Scientist: A phenylalanine on a helix stands out in this site on an HTH iclR-type domain-containing protein, facing the strands of a 73-residue minibinder.

The target is: MLAQRTRTFLCQIARQARPITYQALAKALDLSPPNTIHQLTTALECLIEEDANAGHPLIATLVVSKGRGGLPARGFFDCARRVGRFDGSLSDPDGAFFYAAEFKLADTFWRRA

The starting binder is: MRRMKMRIGKYEVLVIEQLADNGELYRLVPLRNVETNLINVSLFPEKAGLNLEQSIELAIKHMRAAEEKARRQ

Backbone model:
């Protein structure tokens, strides 16, 4: 339920080359305390698994942390690694190179609803 | 989705091929200059008619333009 609402919203902002923060996304989805970040993280991990299984770009790349220089939270990279999308063999300790590529793919692939 | 990695001089190069929902193939060619950490991402639709070598050559040209712009700032 929350995962589908999240996908629908992210599809609406795709192709604008503009990520959204976790905080702004939680507000846009009208999530209530407590555990707002946990609710959103669970939904985003579901979307990562769905996209990976379908061979699609990860729509969750549109969601970034304010505090990581504009990158997704570490949990995004951990989940992407678990589903086989993020390969740690690159000289890319922050995941910035992987992120730049995946964001462009997702921003290009996912359409406004 | 097909992903390749290579190194060409000072550039770390990825090549990613993705089939879109409309059946259109896209080739993405992200580059990172390992000396400066500048990243540039070139995207080529199938209709551009570029083979792999041509795509990489054009992506390097785009990166060099981005490097020049960064130097002037």
């Amino acid at each position: 339920m929350l995962a589908q609402r999240t996908r629908t919203f992210l599809c609406q902002i795709a192709r604008q080359a503009r990520p959204i923060t976790y905080q702004a996304l939680a507000k846009a989805l009208d999530l209530s305390p407590p555990n707002t970040i946990h609710q959103l993280t669970t939904a985003l991990e579901c979307l990562i698994e769905e996209d990976a299984n379908a061979g699609h770009p990860l729509i969750a790349t549109l969601v970034v942390s304010k505090g990581r220089g504009g990158l997704p939270a570490r949990g995004f990279f951990d989940c992407a690694r678990r589903v086989g999308r993020f390969d740690g063999s690159l000289s890319d300790p922050d995941g910035a190179f992987f992120y730049a590529a995946e964001f462009k793919l997702a921003d290009t692939f996912w359409r406004r609803a | 989705m097909r992903r390749m990695k290579m190194r060409i001089g000072k550039y770390e190069v990825l090549v990613i091929e993705q089939l879109a929902d409309n059946g259109e193939l896209y080739r993405l060619v992200p580059l990172r200059n390992v000396e400066t950490n500048l990243i540039n991402v070139s995207l080529f639709p199938e209709k551009a008619g570029l083979n792999l070598e041509q795509s990489i050559e054009l992506a390097i040209k785009h990166m060099r333009a981005a490097e020049e712009k960064a130097r002037r700032q």

Colleague: That is target Phe97. All the structures and outcomes here are computed predictions about the interface, not measurements. Each step changes the binder and is compared with the incumbent, the best design so far.

Scientist: Take Ile16 to Ser with Leu28 to Trp. On neighbouring strands, both touch target Leu105, and Leu28 also meets target Ala101 and Lys104. Stronger or weaker than the incumbent?

Colleague: Far weaker, by prediction, with no reliable bound pose. Serine may offer too little and tryptophan too much, but their effects can't be separated.

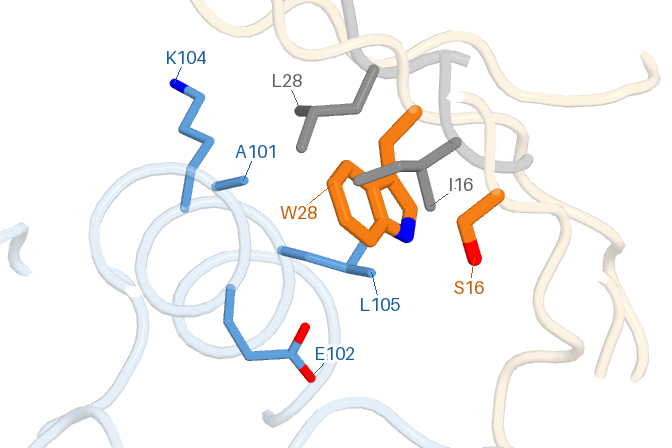
Ile16 to Ser and Leu28 to Trp, with old side chains gray, new ones orange, and target Ala101, Glu102, Lys104 and Leu105 blue. Only one of the repeated predictions is pictured each time, with dashes for its possible hydrogen bonds; a bond that most other predictions lack is treated as absent in the text.

Scientist: Compare Leu28 to Ser alone, at that same patch, with the incumbent. Which binds more tightly?

Colleague: The incumbent, by a wide predicted margin. The variant has no convincing placement, probably because small, polar serine can't replace leucine's hydrophobic packing.

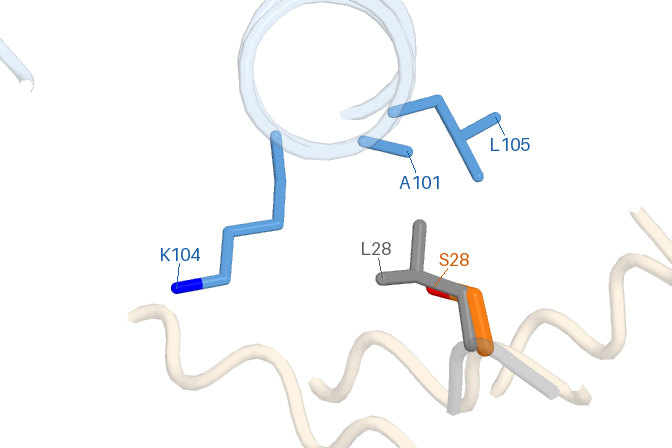
Leu28 to Ser beside target Ala101, Lys104 and Leu105.

Scientist: On the first strand, Arg3 lies against target Arg85 and forms a salt bridge with target Glu102. Should Arg3 to Phe worry me, or not?

Colleague: Yes, binding is predicted to worsen sharply, leaving the pose uncertain. The bridge seems worth more than relief from a nearby positive charge.

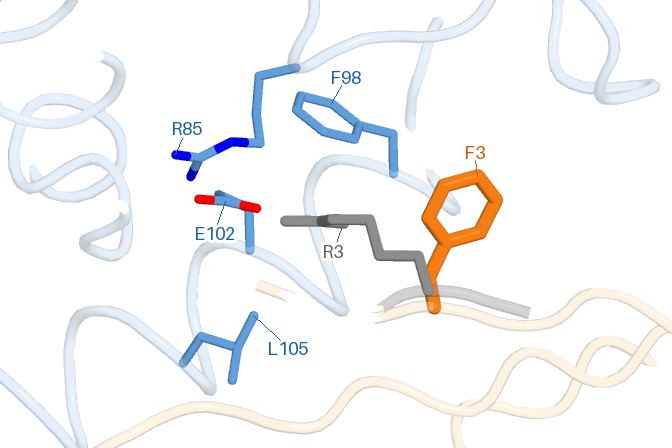
Arg3 to Phe, overlaid on the earlier pose, near target Arg85 and Glu102.

Scientist: Suppose we have Asp21 to Ala and Pro30 to Leu. The loop aspartate grazes target His56 and Phe109; the third-strand proline rests on target Phe97 and Ala101. A poorer binder?

Colleague: Yes, a much poorer one in the model, without a dependable pose. Leucine might crowd the helix, though either substitution could contribute.

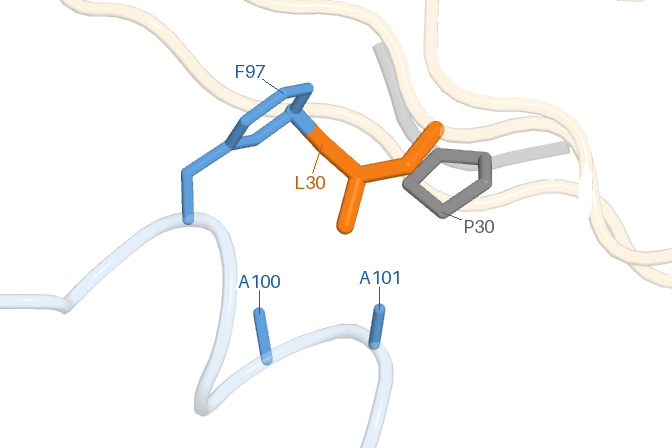
Pro30 to Leu beside target Phe97, Ala100 and Ala101.

Scientist: Arg3 to Met with Arg32 to Met: good idea or bad? Arg3 bridges to target Glu102, while Arg32 touches target Phe97 and hydrogen-bonds to the target's Ser91 backbone.

Colleague: Bad; predicted binding drops steeply, and no clear pose emerges. Methionine can replace neither polar interaction, which may explain it.

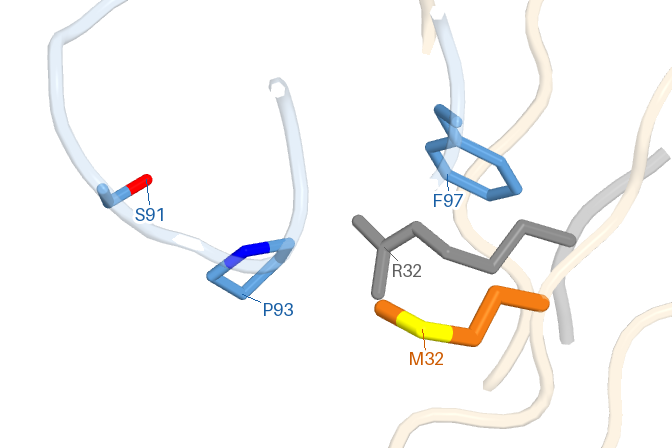
Arg32 to Met near target Ser91, Pro93 and Phe97.

Scientist: Ile39, on the fourth strand, sits against target Ala96 and Phe97. Would you call Ile39 to Met stronger or weaker?

Colleague: Much weaker, as modelled, with no settled pose. Both are hydrophobic, so isoleucine's compact, branched shape probably matters.

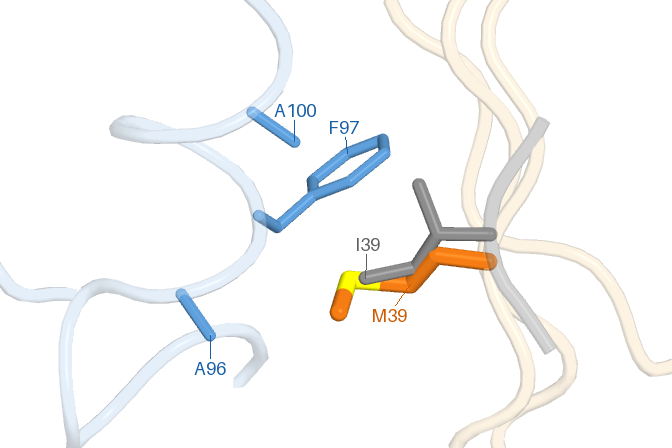
Ile39 to Met beside target Ala96, Phe97 and Ala100.

Scientist: Now Glu12 to Asp with Ile39 to Arg. Both original residues touch target Phe97. Which describes that variant, stronger or weaker?

Colleague: Far weaker is the prediction, and its placement is unresolved. Arginine plausibly suits the nonpolar patch poorly, but it isn't isolated here.

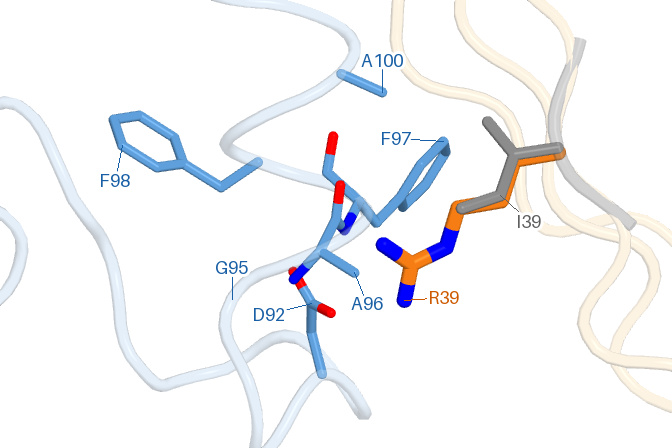
Ile39 to Arg, overlaid on the earlier pose, near target Ala96 and Phe97.

Scientist: Consider Glu12 to Lys, again by target Phe97, with Gln18 to His. Gln18 hydrogen-bonds to the target's Gly55 backbone and touches its Pro57 and Leu105. Which binds more tightly, variant or incumbent?

Colleague: Neither; they are predicted to be about equal, so the incumbent stays. Lys12 pairs with target Asp94, while His18 loses the hydrogen bond but adds target Phe109. Binder Met1 gains target Leu105, and binder Glu24 and Tyr26 engage target Arg112. Gains and losses may cancel.

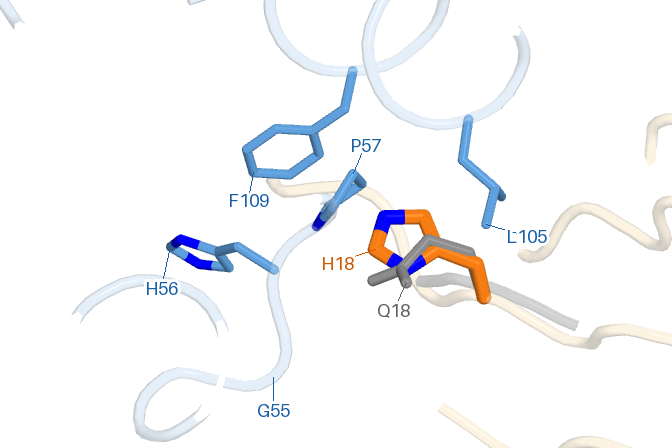
Gln18 to His near target Gly55, Pro57, Leu105 and Phe109.

Scientist: Leu28 to Val shortens the side chain facing target Ala101, Lys104 and Leu105. Is that a concern or not?

Colleague: It is; binding is expected to worsen. Valine keeps only target Leu105, suggesting that leucine's reach matters.

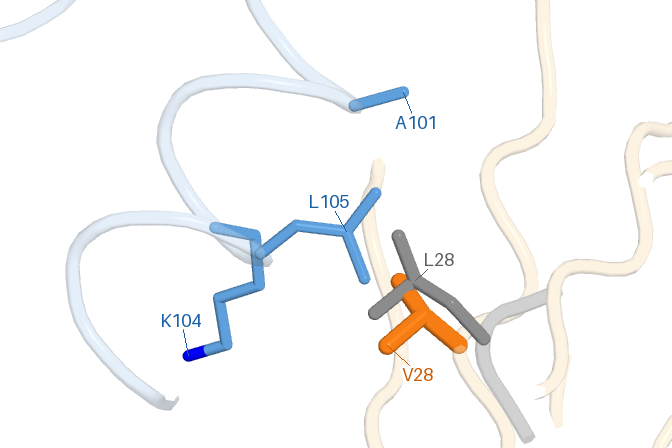
Leu28 to Val beside target Ala101, Lys104 and Leu105.

Scientist: Suppose Asn22 to Glu accompanies Pro30 to Gln. The loop asparagine has no steady partner; the proline meets target Phe97 and Ala101. Would binding be poorer?

Colleague: Yes, far poorer by prediction, with no trustworthy pose. Glutamine may be too long and polar there, though the pair leaves the cause open.

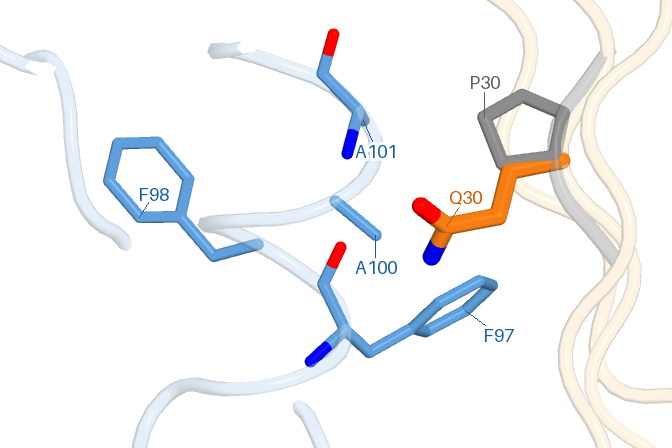
Pro30 to Gln, overlaid on the earlier pose, near target Phe97 and Ala101.

Scientist: And Pro30 to Thr alone, against those same residues: good idea or bad?

Colleague: Bad here; modelled binding drops. Threonine keeps both partners, so the contacts don't explain the loss.

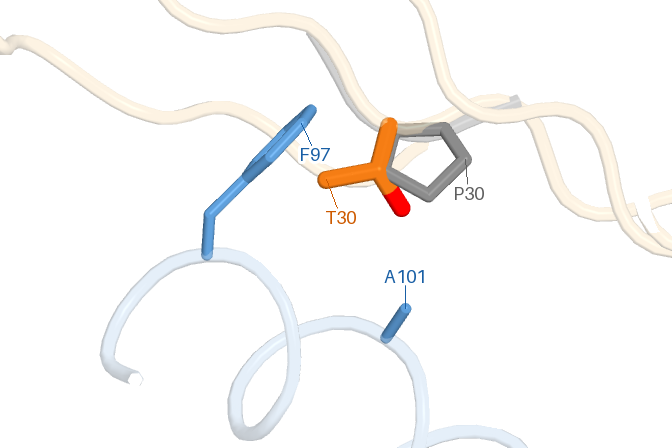
Pro30 to Thr beside target Phe97 and Ala101.

Scientist: Pair Pro30 to Ile with Ala20 to Leu, where the second-strand alanine just brushes target Phe109. Is the result stronger or weaker?

Colleague: Much weaker, as computed, and not reliably placed. Added bulk at either position could be responsible.

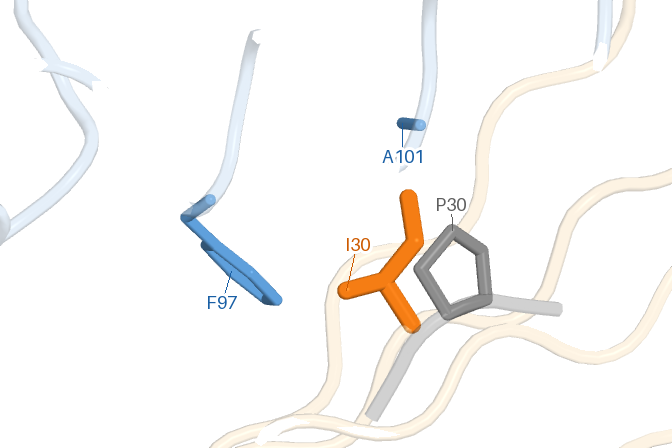
Pro30 to Ile beside target Phe97 and Ala101.

Scientist: Tyr26, on the third strand, leans on target Thr108. Does Tyr26 to Leu make a stronger binder or a weaker one?

Colleague: A far stronger one, by prediction, and it becomes the incumbent. Leucine only grazes target Thr108, and binder Ile16 loses target Leu105, so the contacts don't explain the gain. Perhaps the smaller side chain lets the sheet settle more comfortably.

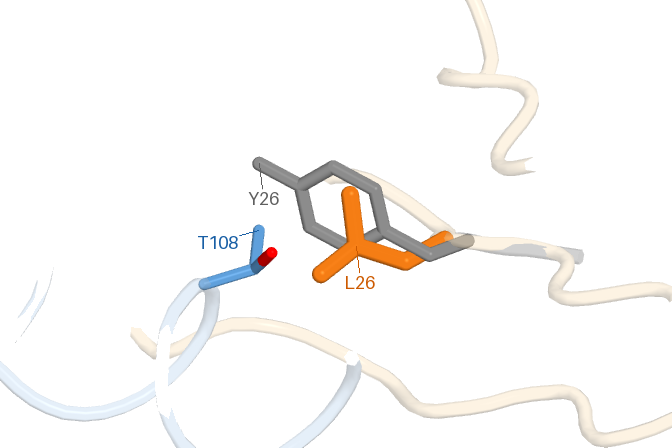
Tyr26 to Leu beside target Thr108.

Scientist: Compare that incumbent with Met1 to Val plus Ala20 to Lys. Met1 nestles against target His56, Pro57 and Arg85, while Ala20 skims target Phe109. Which binds more tightly?

Colleague: The incumbent is predicted to, by far; the variant lacks a credible pose. Valine may not reach the target's loops, though lysine could also contribute.

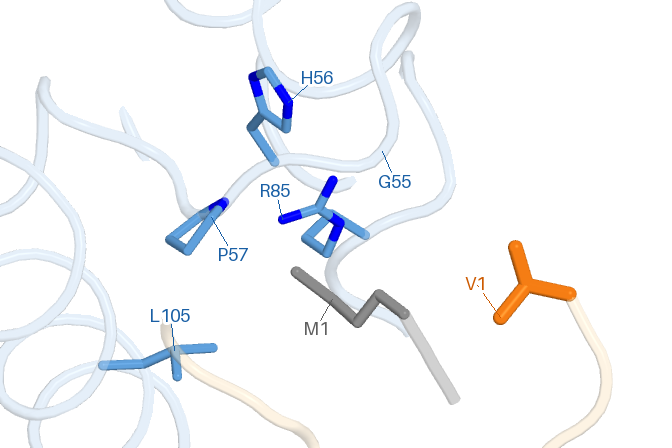
Met1 to Val, overlaid on the earlier pose, near target His56, Pro57 and Arg85.

Scientist: Next is Gln18 to Arg with Met63 to Phe. Gln18 contacts target Gly55, Pro57, Leu105 and now Phe109; helical Met63 has no steady partner. Should I worry, or not?

Colleague: Yes, predicted binding is far worse. The pose shifts, and Arg18 bridges to target Glu102 but lies near target Arg85 and lacks the backbone hydrogen bond. Binder Arg3 gains target Asp87, while binder Met1 loses target Pro57 and Arg85. The new salt bridges apparently don't repay the lost loop contacts.

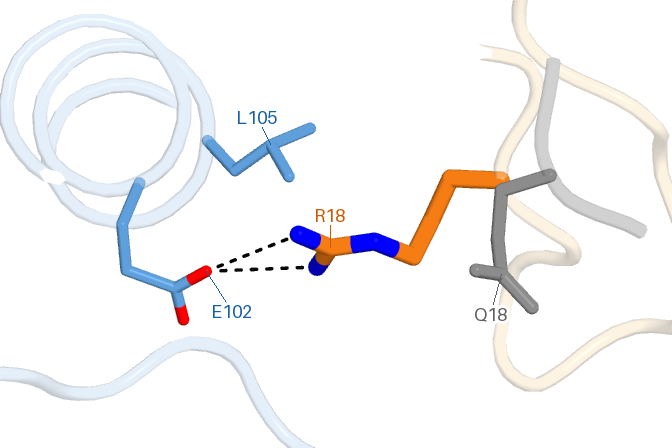
Gln18 to Arg near target Glu102 and Leu105, with the old binder overlaid on the new pose.

Scientist: Suppose Glu12 to Asp comes with Pro30 to Thr. Glu12 touches target Phe97 and lies near the target's like-charged Asp94; Pro30 meets target Phe97 and Ala101. A poorer binder?

Colleague: No, a better one in the model, and both carry forward. Both keep their packing, and Asp12 no longer sits close to that charge. Binder Lys5 pairs with target Asp87, and target Leu105 trades binder Leu28 for Ile16. Less repulsion may help, but neither substitution earns sole credit: threonine alone was unfavorable in the earlier background.

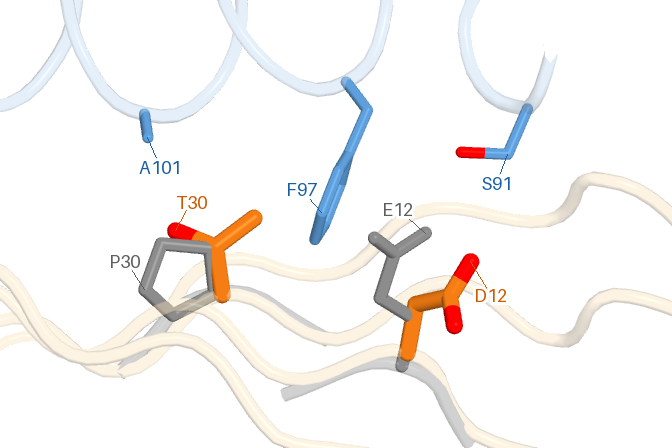
Glu12 to Asp and Pro30 to Thr near target Ser91, Phe97 and Ala101.

Scientist: Asn22 to Asp with Thr30 to Ala: good idea or bad? Asn22 still has no steady partner, and Thr30 touches target Phe97 and Ala101.

Colleague: Good; predicted affinity rises, making this the incumbent. Asp22 and binder Glu24 form salt bridges with target Arg112, and Ala30 keeps only target Phe97. Binder Leu28 regains target Leu105, while binder Asp12 leaves target Phe97. Charge pairing and reduced bulk could both help.

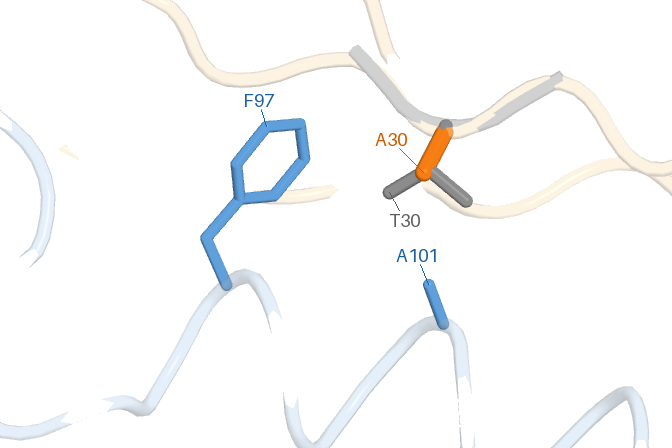
Thr30 to Ala beside target Phe97 and Ala101.

Scientist: Take Arg3 to Leu with Leu26 to Glu. Arg3 still bridges to target Glu102; Leu26 lightly touches target Thr108 and Arg112. Would you call that stronger or weaker?

Colleague: Far weaker, by prediction, with no secure pose. Losing the bridge would fit the other Arg3 replacements, though glutamate's share is unknown.

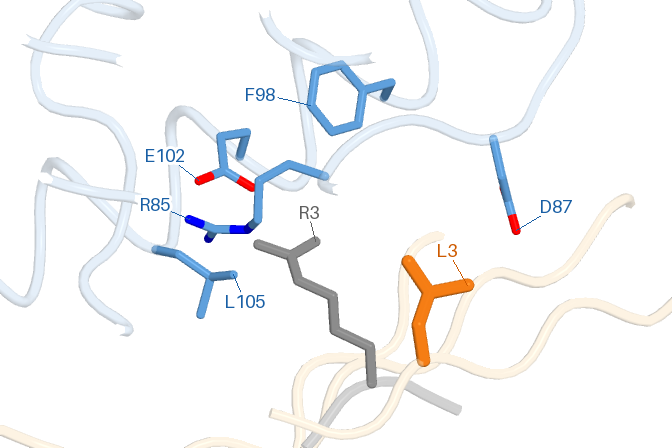
Arg3 to Leu near target Arg85, Asp87 and Glu102.

Scientist: What about Ala30 to Ile with Val41 to Leu? Ala30 touches target Phe97, and fourth-strand Val41 covers target Ala100, Ala101 and Lys104. A stronger binder or a weaker one?

Colleague: A much weaker one, as modelled, with its pose in doubt. Larger side chains may hold the sheet off the helix.

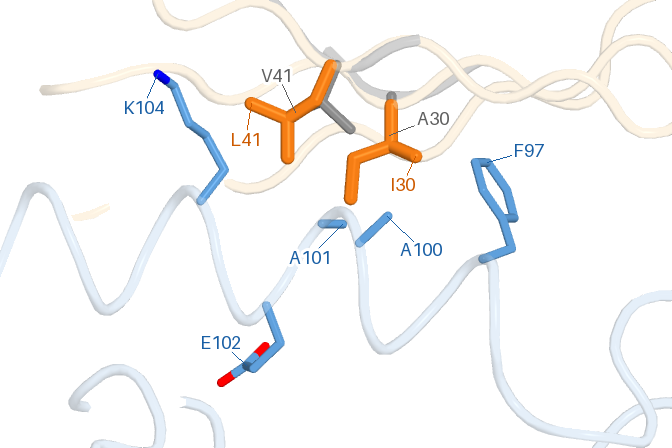
Ala30 to Ile and Val41 to Leu, overlaid on the earlier pose, near target Phe97, Ala100, Ala101 and Lys104.

Scientist: Which design is best overall?

Colleague: The one carrying Glu12 to Asp, Asn22 to Asp, Tyr26 to Leu and Pro30 to Ala. It is predicted to bind far better than the start, with a confidently modelled interface.

Its sequence is: MRRMKMRIGKYDVLVIEQLADDGELLRLVALRNVETNLINVSLFPEKAGLNLEQSIELAIKHMRAAEEKARRQ

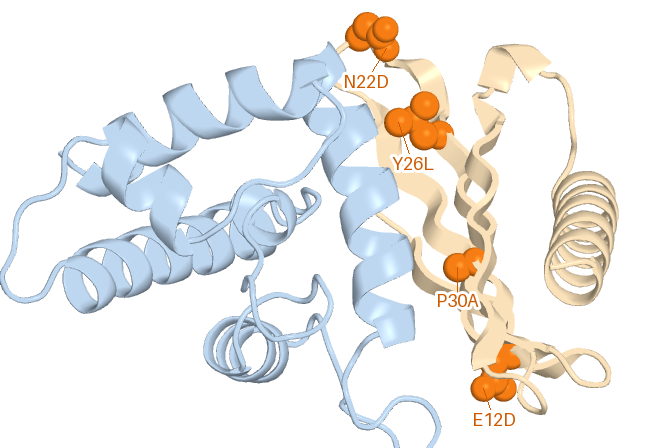
The final complex, with the target pale blue, the binder pale orange and side chains that differ from the start as orange spheres.

Scientist: So what does this target want from a binder?

Colleague: The predictions favor a closely fitted hydrophobic sheet against the target helix bearing Phe97, Ala101 and Leu105. On the binder, that means leucine's reach at 28, branched isoleucine at 39 and leucine rather than tyrosine at 26, with compact Ala30 and Val41 and support from Leu14, Ile16 and Leu43.

Around that core, they favor Met1 against the target's loops, and hydrogen bonds from Gln18 and Arg32 to its backbone. Charges pair up too: binder Arg3 with target Glu102, binder Lys5 with target Asp87, and binder Asp22 and Glu24 with target Arg112.

They argue against replacing binder Arg3 or Ile39, or shortening Leu28. Bulky residues at binder position 30 also look worth avoiding, though that evidence comes only from paired substitutions.